# Reading the interface between a minibinder and a DUF4291 protein

The target is a DUF4291 domain-containing protein from Actinomycetes, and the sequence shown may be just one domain of it. Its binding site combines helices, strands and loops, with aromatic side chains set among charged and polar ones.

Target sequence: MIPPRQIRARYDERTITVYQAYNRQIGEYAAAHGRFAPSYNRERMTWIKPSFLWMMYRSGWAAKADQECVLAIQITRAGFEWALAHSGLSHFDSAVHADRNEWAATRHRPVRVQWDPERSLTMQRLPHRSLQMGLSREAVHRYVDEWIVGIEDVTDLAHRIHALLRDPGSCKAAESALPAERPYPLPEEIAATCGMRPPKADLGAGAASGDTWVDG

Starting minibinder, 68 residues: MTYKEKLVIHLKKIYYLSDQHDGSLIKKILENIDNYSDEEIRRAARKLRDAVNEYLQMYLDDFFAANQ

Predicted structure:
């Protein structure tokens, strides 16, 4: 059975790729310099996600206003895992939290985790969910100043794959052009913190453990 | 408080949580809201709801339920 919450990403020994979409002014500067400009807004939540197809769903294949430039951003795995270890779920989840007070106590953390439906190549909902991370305060500063290793503009790739999907005879070519994403391993305590697994001690917890909502 | 005043407070709150796309849409409403009639404000809020990320849709739905 595919786990309902699984991080799938392109990664190697040291780095993991996450995606963001911006207007061309922000995106092209970042790709050209390998970092965001000093004027980057650190006072608003910074959303990053490891799923390319979720980013394509969100940005309309880089066609939406202020999402015309899609960036593939390589960050350190240590930074990625630090962010998840300092996270709280956007919503109460009885499979993760003992009660709403436990969930509320996580709201002070600098990283927010949201599990949204993963998308297929044709943008249909898949039965498993994809990770989206909202960075704030110290997490934004560390992301911008410490974690970023490289930035690639993947807008042309997005447009090329989208164009291939217009032709049924090109579906295999479109599929082959996708970034190779695979399950990302996490230490057990971090996986629990970001809601990937119910606690083992939660066996037989009754009706509240049935909050395995997959639609968002 | 009027519907308009409540909406302004709510939109400023969720602006913090928005990415650039949604943030630009929210900001456009906030910048023009004094030029909207009451009906135009309600229409703009519902169009915004349909355009934003699913995460923000929930916040707007809560607002609509509380401010019928």
């Amino acid at each position: 059975m595919i786990p309902p919450r699984q991080i799938r990403a392109r990664y190697d020994e040291r780095t993991i790729t996450v995606y963001q979409a911006y207007n061309r002014q922000i995106g092209e500067y970042a790709a050209a310099h390998g970092r965001f400009a000093p004027s980057y807004n650190r006072e608003r939540m910074t959303w990053i996600k490891p799923s390319f197809l979720w980013m394509m769903y969100r940005s309309g294949w880089a066609a939406k206003a202020d999402q015309e430039c899609v960036l593939a951003i390589q960050i350190t795995r240590a930074g990625f895992e630090w962010a998840l270890a300092h996270s709280g779920l956007s919503h109460f989840d009885s499979a993760v939290h003992a009660d709403r007070n436990e969930w509320a106590a996580t709201r002070h953390r600098p990283v927010r985790v949201q599990w949204d439906p993963e998308r297929s190549l044709t943008m249909q909902r898949l039965p498993h969910r994809s990770l989206q991370m909202g960075l704030s305060r110290e997490a934004v500063h560390r992301y911008v100043d410490e974690w970023i290793v490289g930035i690639e503009d993947v807008t042309d790739l997005a447009h090329r794959i989208h164009a291939l999907l217009r032709d049924p005879g090109s579906c295999k070519a479109a599929e082959s052009a996708l970034p190779a994403e695979r399950p990302y391993p996490l230490p057990e305590e971090i996986a629990a913190t970001c809601g990937m697994r119910p606690p083992k001690a939660d066996l037989g917890a009754g009706a509240a453990s049935g909050d395995t909502w997959v639609d968002g | 408080m009027t519907y308009k005043e409540k909406l302004v407070i709510h939109l400023k709150k969720i602006y913090y949580l928005s990415d650039q796309h949604d943030g630009s849409l929210i900001k456009k409403i906030l910048e023009n809201i004094d030029n909207y009639s009451d009906e135009e404000i309600r229409r703009a809020a519902r169009k915004l709801r349909d355009a934003v990320n699913e995460y923000l849709q929930m916040y707007l739905d809560d607002f609509f339920a509380a401010n019928q």

On the target, the site includes Y22 and W47 in strands, W54 and R58 in a helical region, and the loop residues R44, M45, D66 and Q67. The binder meets it mainly through the end of helix 1, the start of helix 2, helix 4 and the adjoining loops.

Each step makes one substitution in the binder and compares it with the reference, the best design so far. Every structure, and every verdict on whether binding rises, falls or holds, is computed rather than measured.

## 1. Q20Y

Does Q20Y damage the interface?

Prediction: No, binding likely holds. In helix 2, the binder's Q20 rests against target Y22, N23 and D66 and hydrogen-bonds to the N23 backbone. Tyrosine keeps these neighbours, also hydrogen-bonds to N23 and reaches target I26. Elsewhere, binder D19 gains contact with target W47, while binder H21 leaves target A65 and binder E54 loses its salt bridge to target R119.

A long, neutral side chain with a polar tip seems able to stand in for glutamine. With no net gain, the starting design remains the reference.

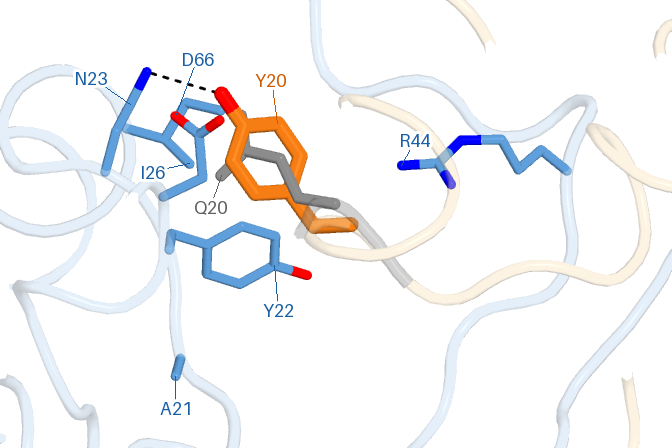
Q20Y near target Y22, N23, I26 and D66, with the old side chain in gray, the new one in orange and target residues in blue. Throughout, dashed lines are the polar contacts of just the one model drawn; only those that persist from model to model count as bonds in the text.

## 2. A51S

Is there any binding penalty from A51S?

Prediction: None; it's a bonus. Neither alanine nor serine at this helix 3 position makes a steady contact with the target. Binder Y16 actually loses touch with target E43 and R44, and binder H21 with target A65, so the contacts don't explain the improvement. A51S joins the reference.

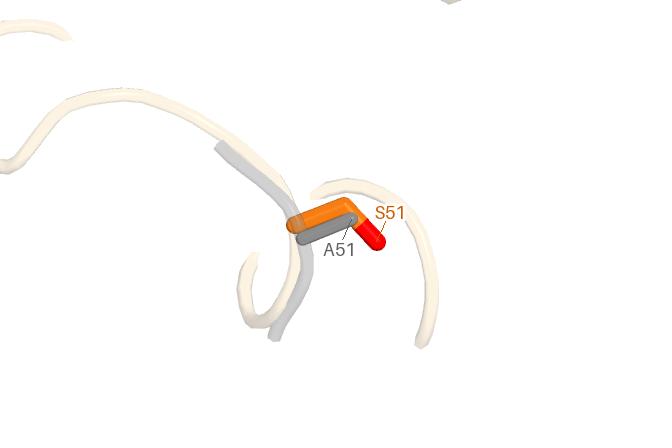
A51S, with no target residue close enough to be drawn.

## 3. S18W

Relative to the reference, is the S18W variant a tighter or a looser binder?

Prediction: Much looser. The binder's S18 sits in the loop between helices 1 and 2, where its backbone hydrogen-bonds to target R44. With tryptophan there, the complex can no longer be modelled reliably. A plausible reading is that this short turn has no room for a bulky indole ring. Serine stays.

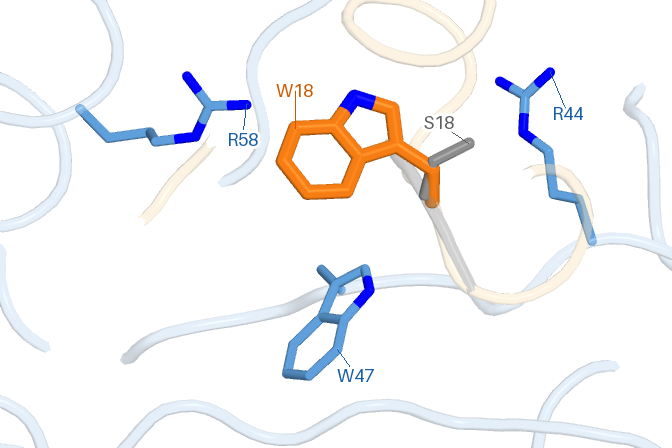
S18W laid onto the earlier design's pose, near target R44, W47 and R58.

## 4. G23A

Does the interface suffer from G23A?

Prediction: No, binding likely benefits. The binder's G23, in helix 2, has no lasting contact with the target, whereas alanine's methyl group touches target R44.

Arginine has a hydrocarbon stem that can accommodate a small nonpolar neighbour, and alanine also favors a helix more than glycine does. Either effect could contribute. The reference now carries A51S and G23A.

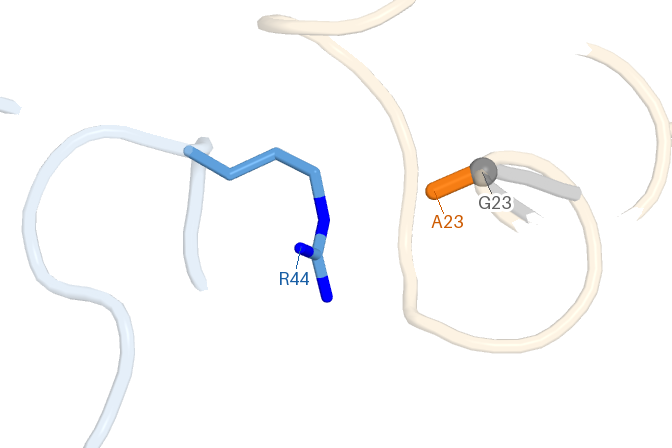
G23A beside target R44.

## 5. Q20E

Does Q20E carry a binding cost?

Prediction: Yes, a large one. Glutamate keeps the contact with target Y22 and forms a salt bridge with target R44, but gives up glutamine's contacts with target N23 and D66, including the hydrogen bond.

Glutamate has nearly the same shape as glutamine, yet it cannot donate a hydrogen bond to a backbone carbonyl, and its charge may repel D66. The new salt bridge apparently falls well short of compensating. The substitution is dropped.

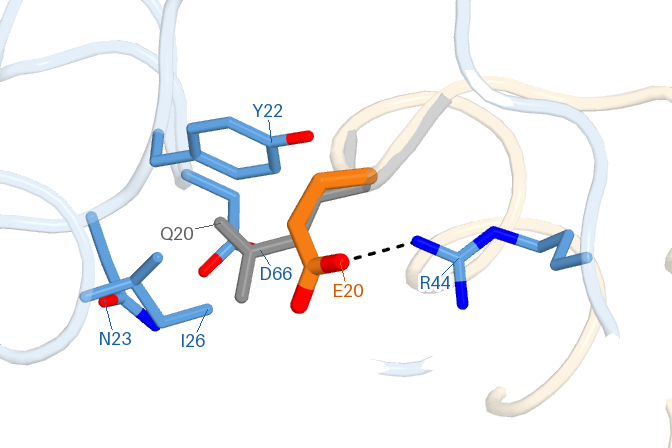
Q20E among target Y22, N23, R44 and D66.

## 6. S18A

Does S18A tighten or loosen binding?

Prediction: Neither; affinity roughly matches the reference. Alanine makes the same hydrogen bond to target R44 as serine, since that bond comes from the binder's backbone. The hydroxyl therefore looks dispensable, and set beside tryptophan, the result suggests that small size is what counts. The reference keeps S18.

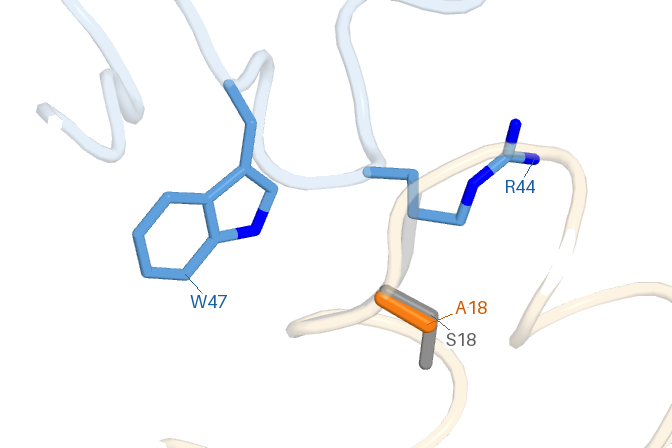
S18A near target R44 and W47.

## 7. Q20K

Is Q20K harmful to the interface?

Prediction: Yes, binding likely suffers badly. Glutamine nestles against target Y22, N23 and D66, but the lysine variant yields no dependable bound structure, so there are no new contacts to inspect.

A positive charge might seem a good match for target D66, but target R44 is also nearby. With both glutamate and lysine faring poorly, this mixed patch appears to prefer a neutral partner. Q20 is retained.

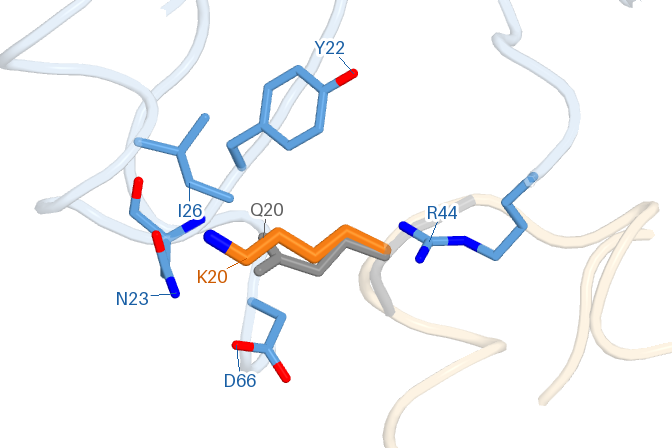
Q20K laid onto the earlier design's pose, near target Y22, N23, R44 and D66.

## 8. Q20P

Any binding penalty from Q20P?

Prediction: Yes, a penalty, though a smaller one than for either charged residue. Proline still touches target Y22 but loses target N23 and D66. Its compact ring has neither glutamine's reach nor a hydrogen-bond donor.

Neutrality alone seems insufficient, then: glutamine and tyrosine both span the patch and bond to N23. The reference is unchanged.

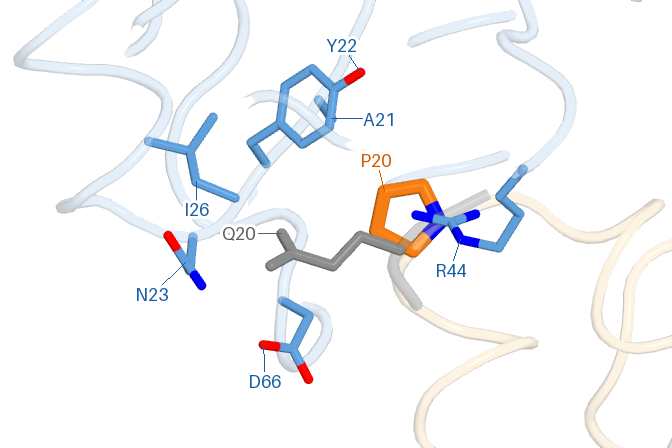
Q20P near target Y22, N23 and D66.

## 9. A23W

Is the A23W variant tighter or looser than the reference?

Prediction: Far looser. Tryptophan touches target R44 just as alanine does, but the whole binder shifts. Binder Y15 loses target R44, binder L17 loses its backbone hydrogen bond to target W47, and binder Q20 leaves target Y22. New contacts form from binder D19 to target W47 and from binder N53 to target S90 and H91.

The gap beside R44 probably fits a methyl group, while a large ring pushes the partners out of register. Alanine stays.

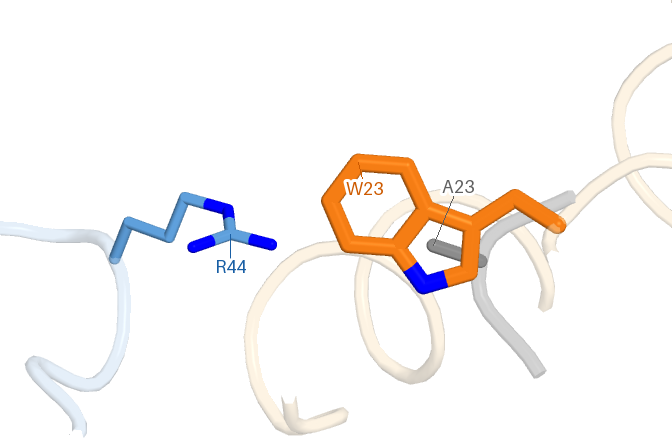
A23W beside target R44, with the old binder laid onto the new pose.

## 10. E54P

Does E54P weaken the interface?

Prediction: No, it likely strengthens it. The binder's E54, at the start of helix 4, puts a negative charge close to target D116. Proline removes that charge and settles against both target D116 and W54. Binder D19 also picks up a backbone hydrogen bond to target R44.

Relief of repulsion and a nonpolar contact with tryptophan are both plausible contributors. Proline also tends to sit comfortably in a helix's first turn, where the backbone NH it lacks is not needed. E54P joins A51S and G23A in the reference.

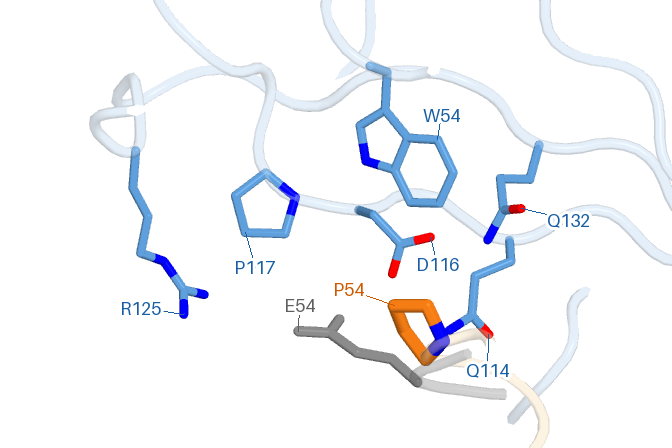
E54P near target W54, Q114 and D116.

## 11. Y55T

Is there a price in binding for Y55T?

Prediction: Yes, a heavy one. In helix 4, the binder's Y55 lies against target W47, S90 and Q114. Threonine keeps W47 and Q114 and adds a hydrogen bond to target Q132, but loses S90. Binder Q20 also loses contact with target N23, and binder S51 gives up a backbone hydrogen bond to target R58 that is present in the current reference.

A short, branched side chain probably cannot fill the space a tyrosine ring occupies. Y55 remains.

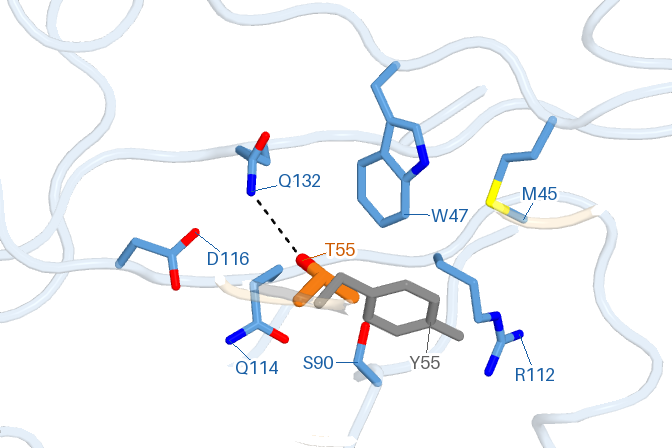
Y55T among target W47, S90, Q114 and Q132.

## 12. Y55L

Which way does Y55L move affinity?

Prediction: Sharply down. Leucine holds on to target W47 alone, losing target S90 and Q114, although binder Y59 gains a hydrogen bond to target R112.

Both a polar and a hydrophobic replacement now do poorly, which points to the length and flat shape of tyrosine as the useful features. These variants don't separate the role of its ring from that of its hydroxyl. The reference keeps tyrosine.

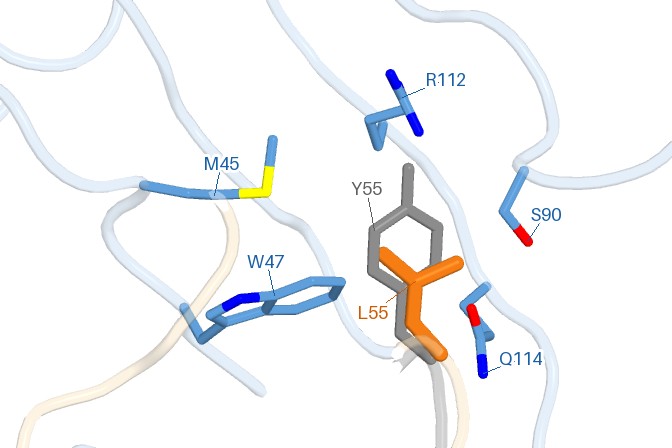
Y55L among target W47, S90 and Q114.

## 13. Y16F

Does Y16F hurt the interface?

Prediction: No, binding likely stays about level. The binder's Y16, near the end of helix 1, forms a backbone-to-backbone hydrogen bond with target M45, and phenylalanine preserves it. Elsewhere, binder Y59 gains a hydrogen bond to target R107.

Because the contact runs through the main chain, the tyrosine hydroxyl seems to add little. The substitution is not carried forward.

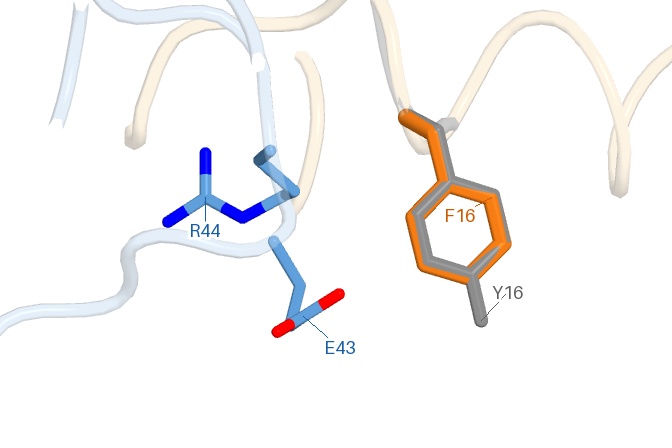
Y16F near target E43 and R44.

## 14. N53F

Any cost to binding from N53F?

Prediction: Yes, a steep one. The binder's N53, in the loop before helix 4, hydrogen-bonds to target Q132. Phenylalanine trades that bond for contact with target W47, R58 and Q132, while binder Y16 and H21 newly touch target R44 and K64, respectively. However, binder S51 loses its backbone bond to target R58, and binder P54 parts from target W54.

The ring seems to gain surface by displacing its neighbours from better interactions. Asparagine stays.

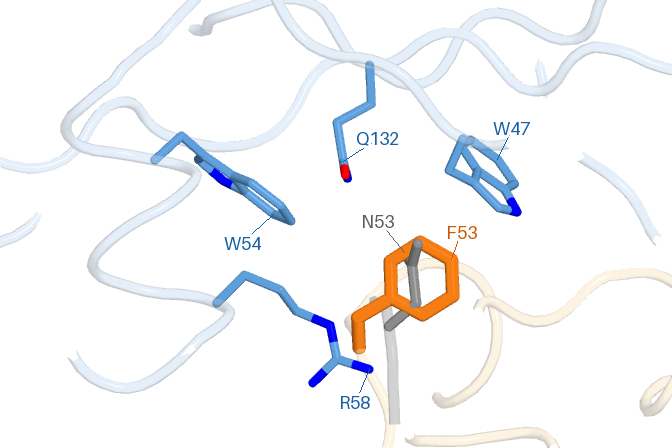
N53F among target W47, W54, R58 and Q132.

## 15. H21W

Compared with the reference, does the H21W variant bind more or less tightly?

Prediction: Much less tightly. In helix 2, the binder's H21 touches target Q67. Tryptophan keeps that contact and extends to target K64 and A65, while binder Q20 loses contact with target N23.

The larger ring may suit this mostly polar loop poorly or nudge Q20 out of place, though the contacts only partly account for so large a drop. H21 is kept.

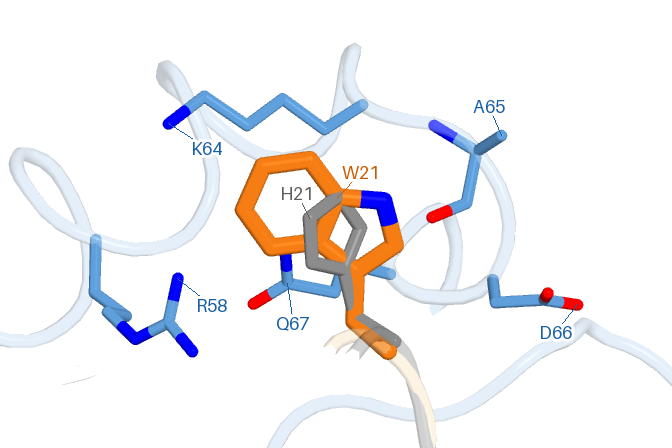
H21W beside target K64, A65 and Q67.

## 16. Y15K

Does Y15K compromise the interface?

Prediction: Yes, binding likely suffers greatly. The binder's Y15, in helix 1, leans on target R44, whereas lysine only grazes it. An aromatic ring is a good partner for arginine's flat, positively charged end. Lysine presumably forfeits that pairing and brings a repelling charge as well. Tyrosine stays.

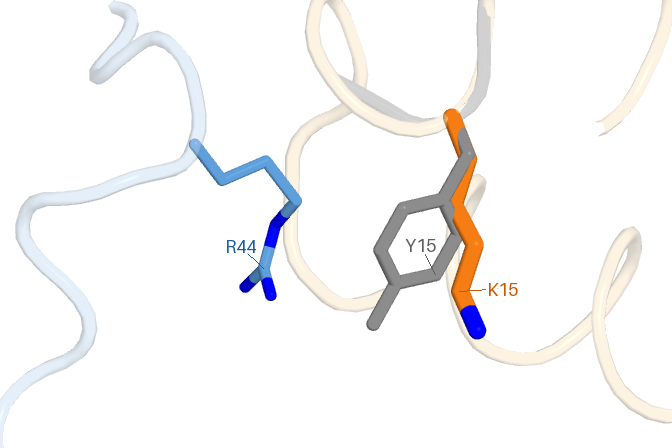
Y15K beside target R44.

## 17. S18Q

Does binding pay a penalty for S18Q?

Prediction: Yes, a severe one. Serine's backbone bonds to target R44, but with glutamine no trustworthy binding arrangement emerges. Glutamine is polar like serine, while alanine is nonpolar and tolerated, so size explains the pattern better than polarity does. The reference keeps S18.

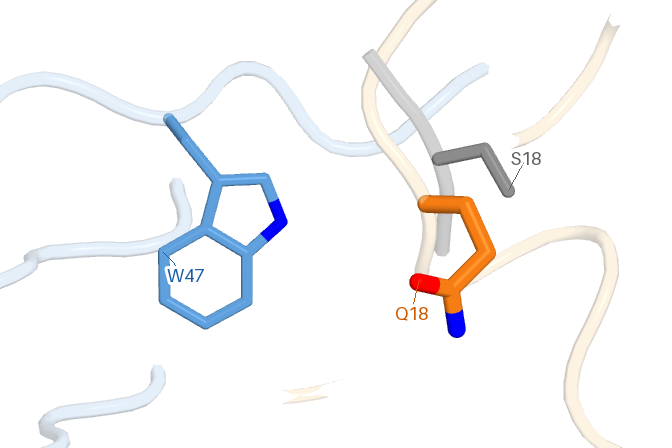
S18Q laid onto the earlier design's pose, near target W47.

## The resulting design

The best design is the reference from step 10, carrying G23A, A51S and E54P. It is predicted to bind far better than the starting design, and its interface is modelled with confidence.

Final sequence: MTYKEKLVIHLKKIYYLSDQHDASLIKKILENIDNYSDEEIRRAARKLRDSVNPYLQMYLDDFFAANQ

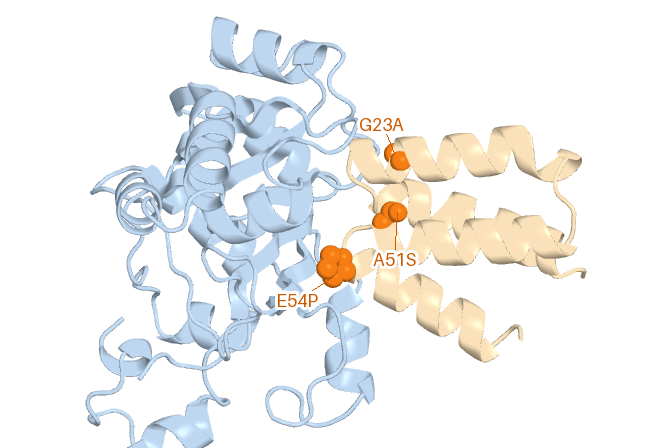
The final complex, with the target in pale blue, the binder in pale orange and the side chains that differ from the start as orange spheres.

## What this target wants from a binder

The predictions favor a close backbone fit along binder positions 16 to 19, which hydrogen-bond to target R44, M45 and W47. That fit accepts tyrosine or phenylalanine at 16 and calls for serine or alanine at 18. Around target R44, the preferred binder residues are an aromatic tyrosine at 15 and a small alanine at 23.

Binder position 20 does best with a neutral side chain that reaches across target Y22, N23 and D66 and can hydrogen-bond, such as glutamine or tyrosine. Binder D19 and D22 form salt bridges with target R58, and binder S24 bonds to target D66, although no step tests these positions.

Around helix 4, the predictions favor binder N53 bonding to target Q132, proline at 54 against target W54 and D116, and tyrosine at 55 across target W47, S90 and Q114. Serine is favored at binder position 51, for reasons that remain unclear.

In the binder, they argue against added bulk at 18, 21 and 53, a large ring at 23, charge or proline at 20, lysine at 15, an acid facing target D116, and smaller side chains at 55. A new contact with this target is not expected to help if it disturbs the fit around it.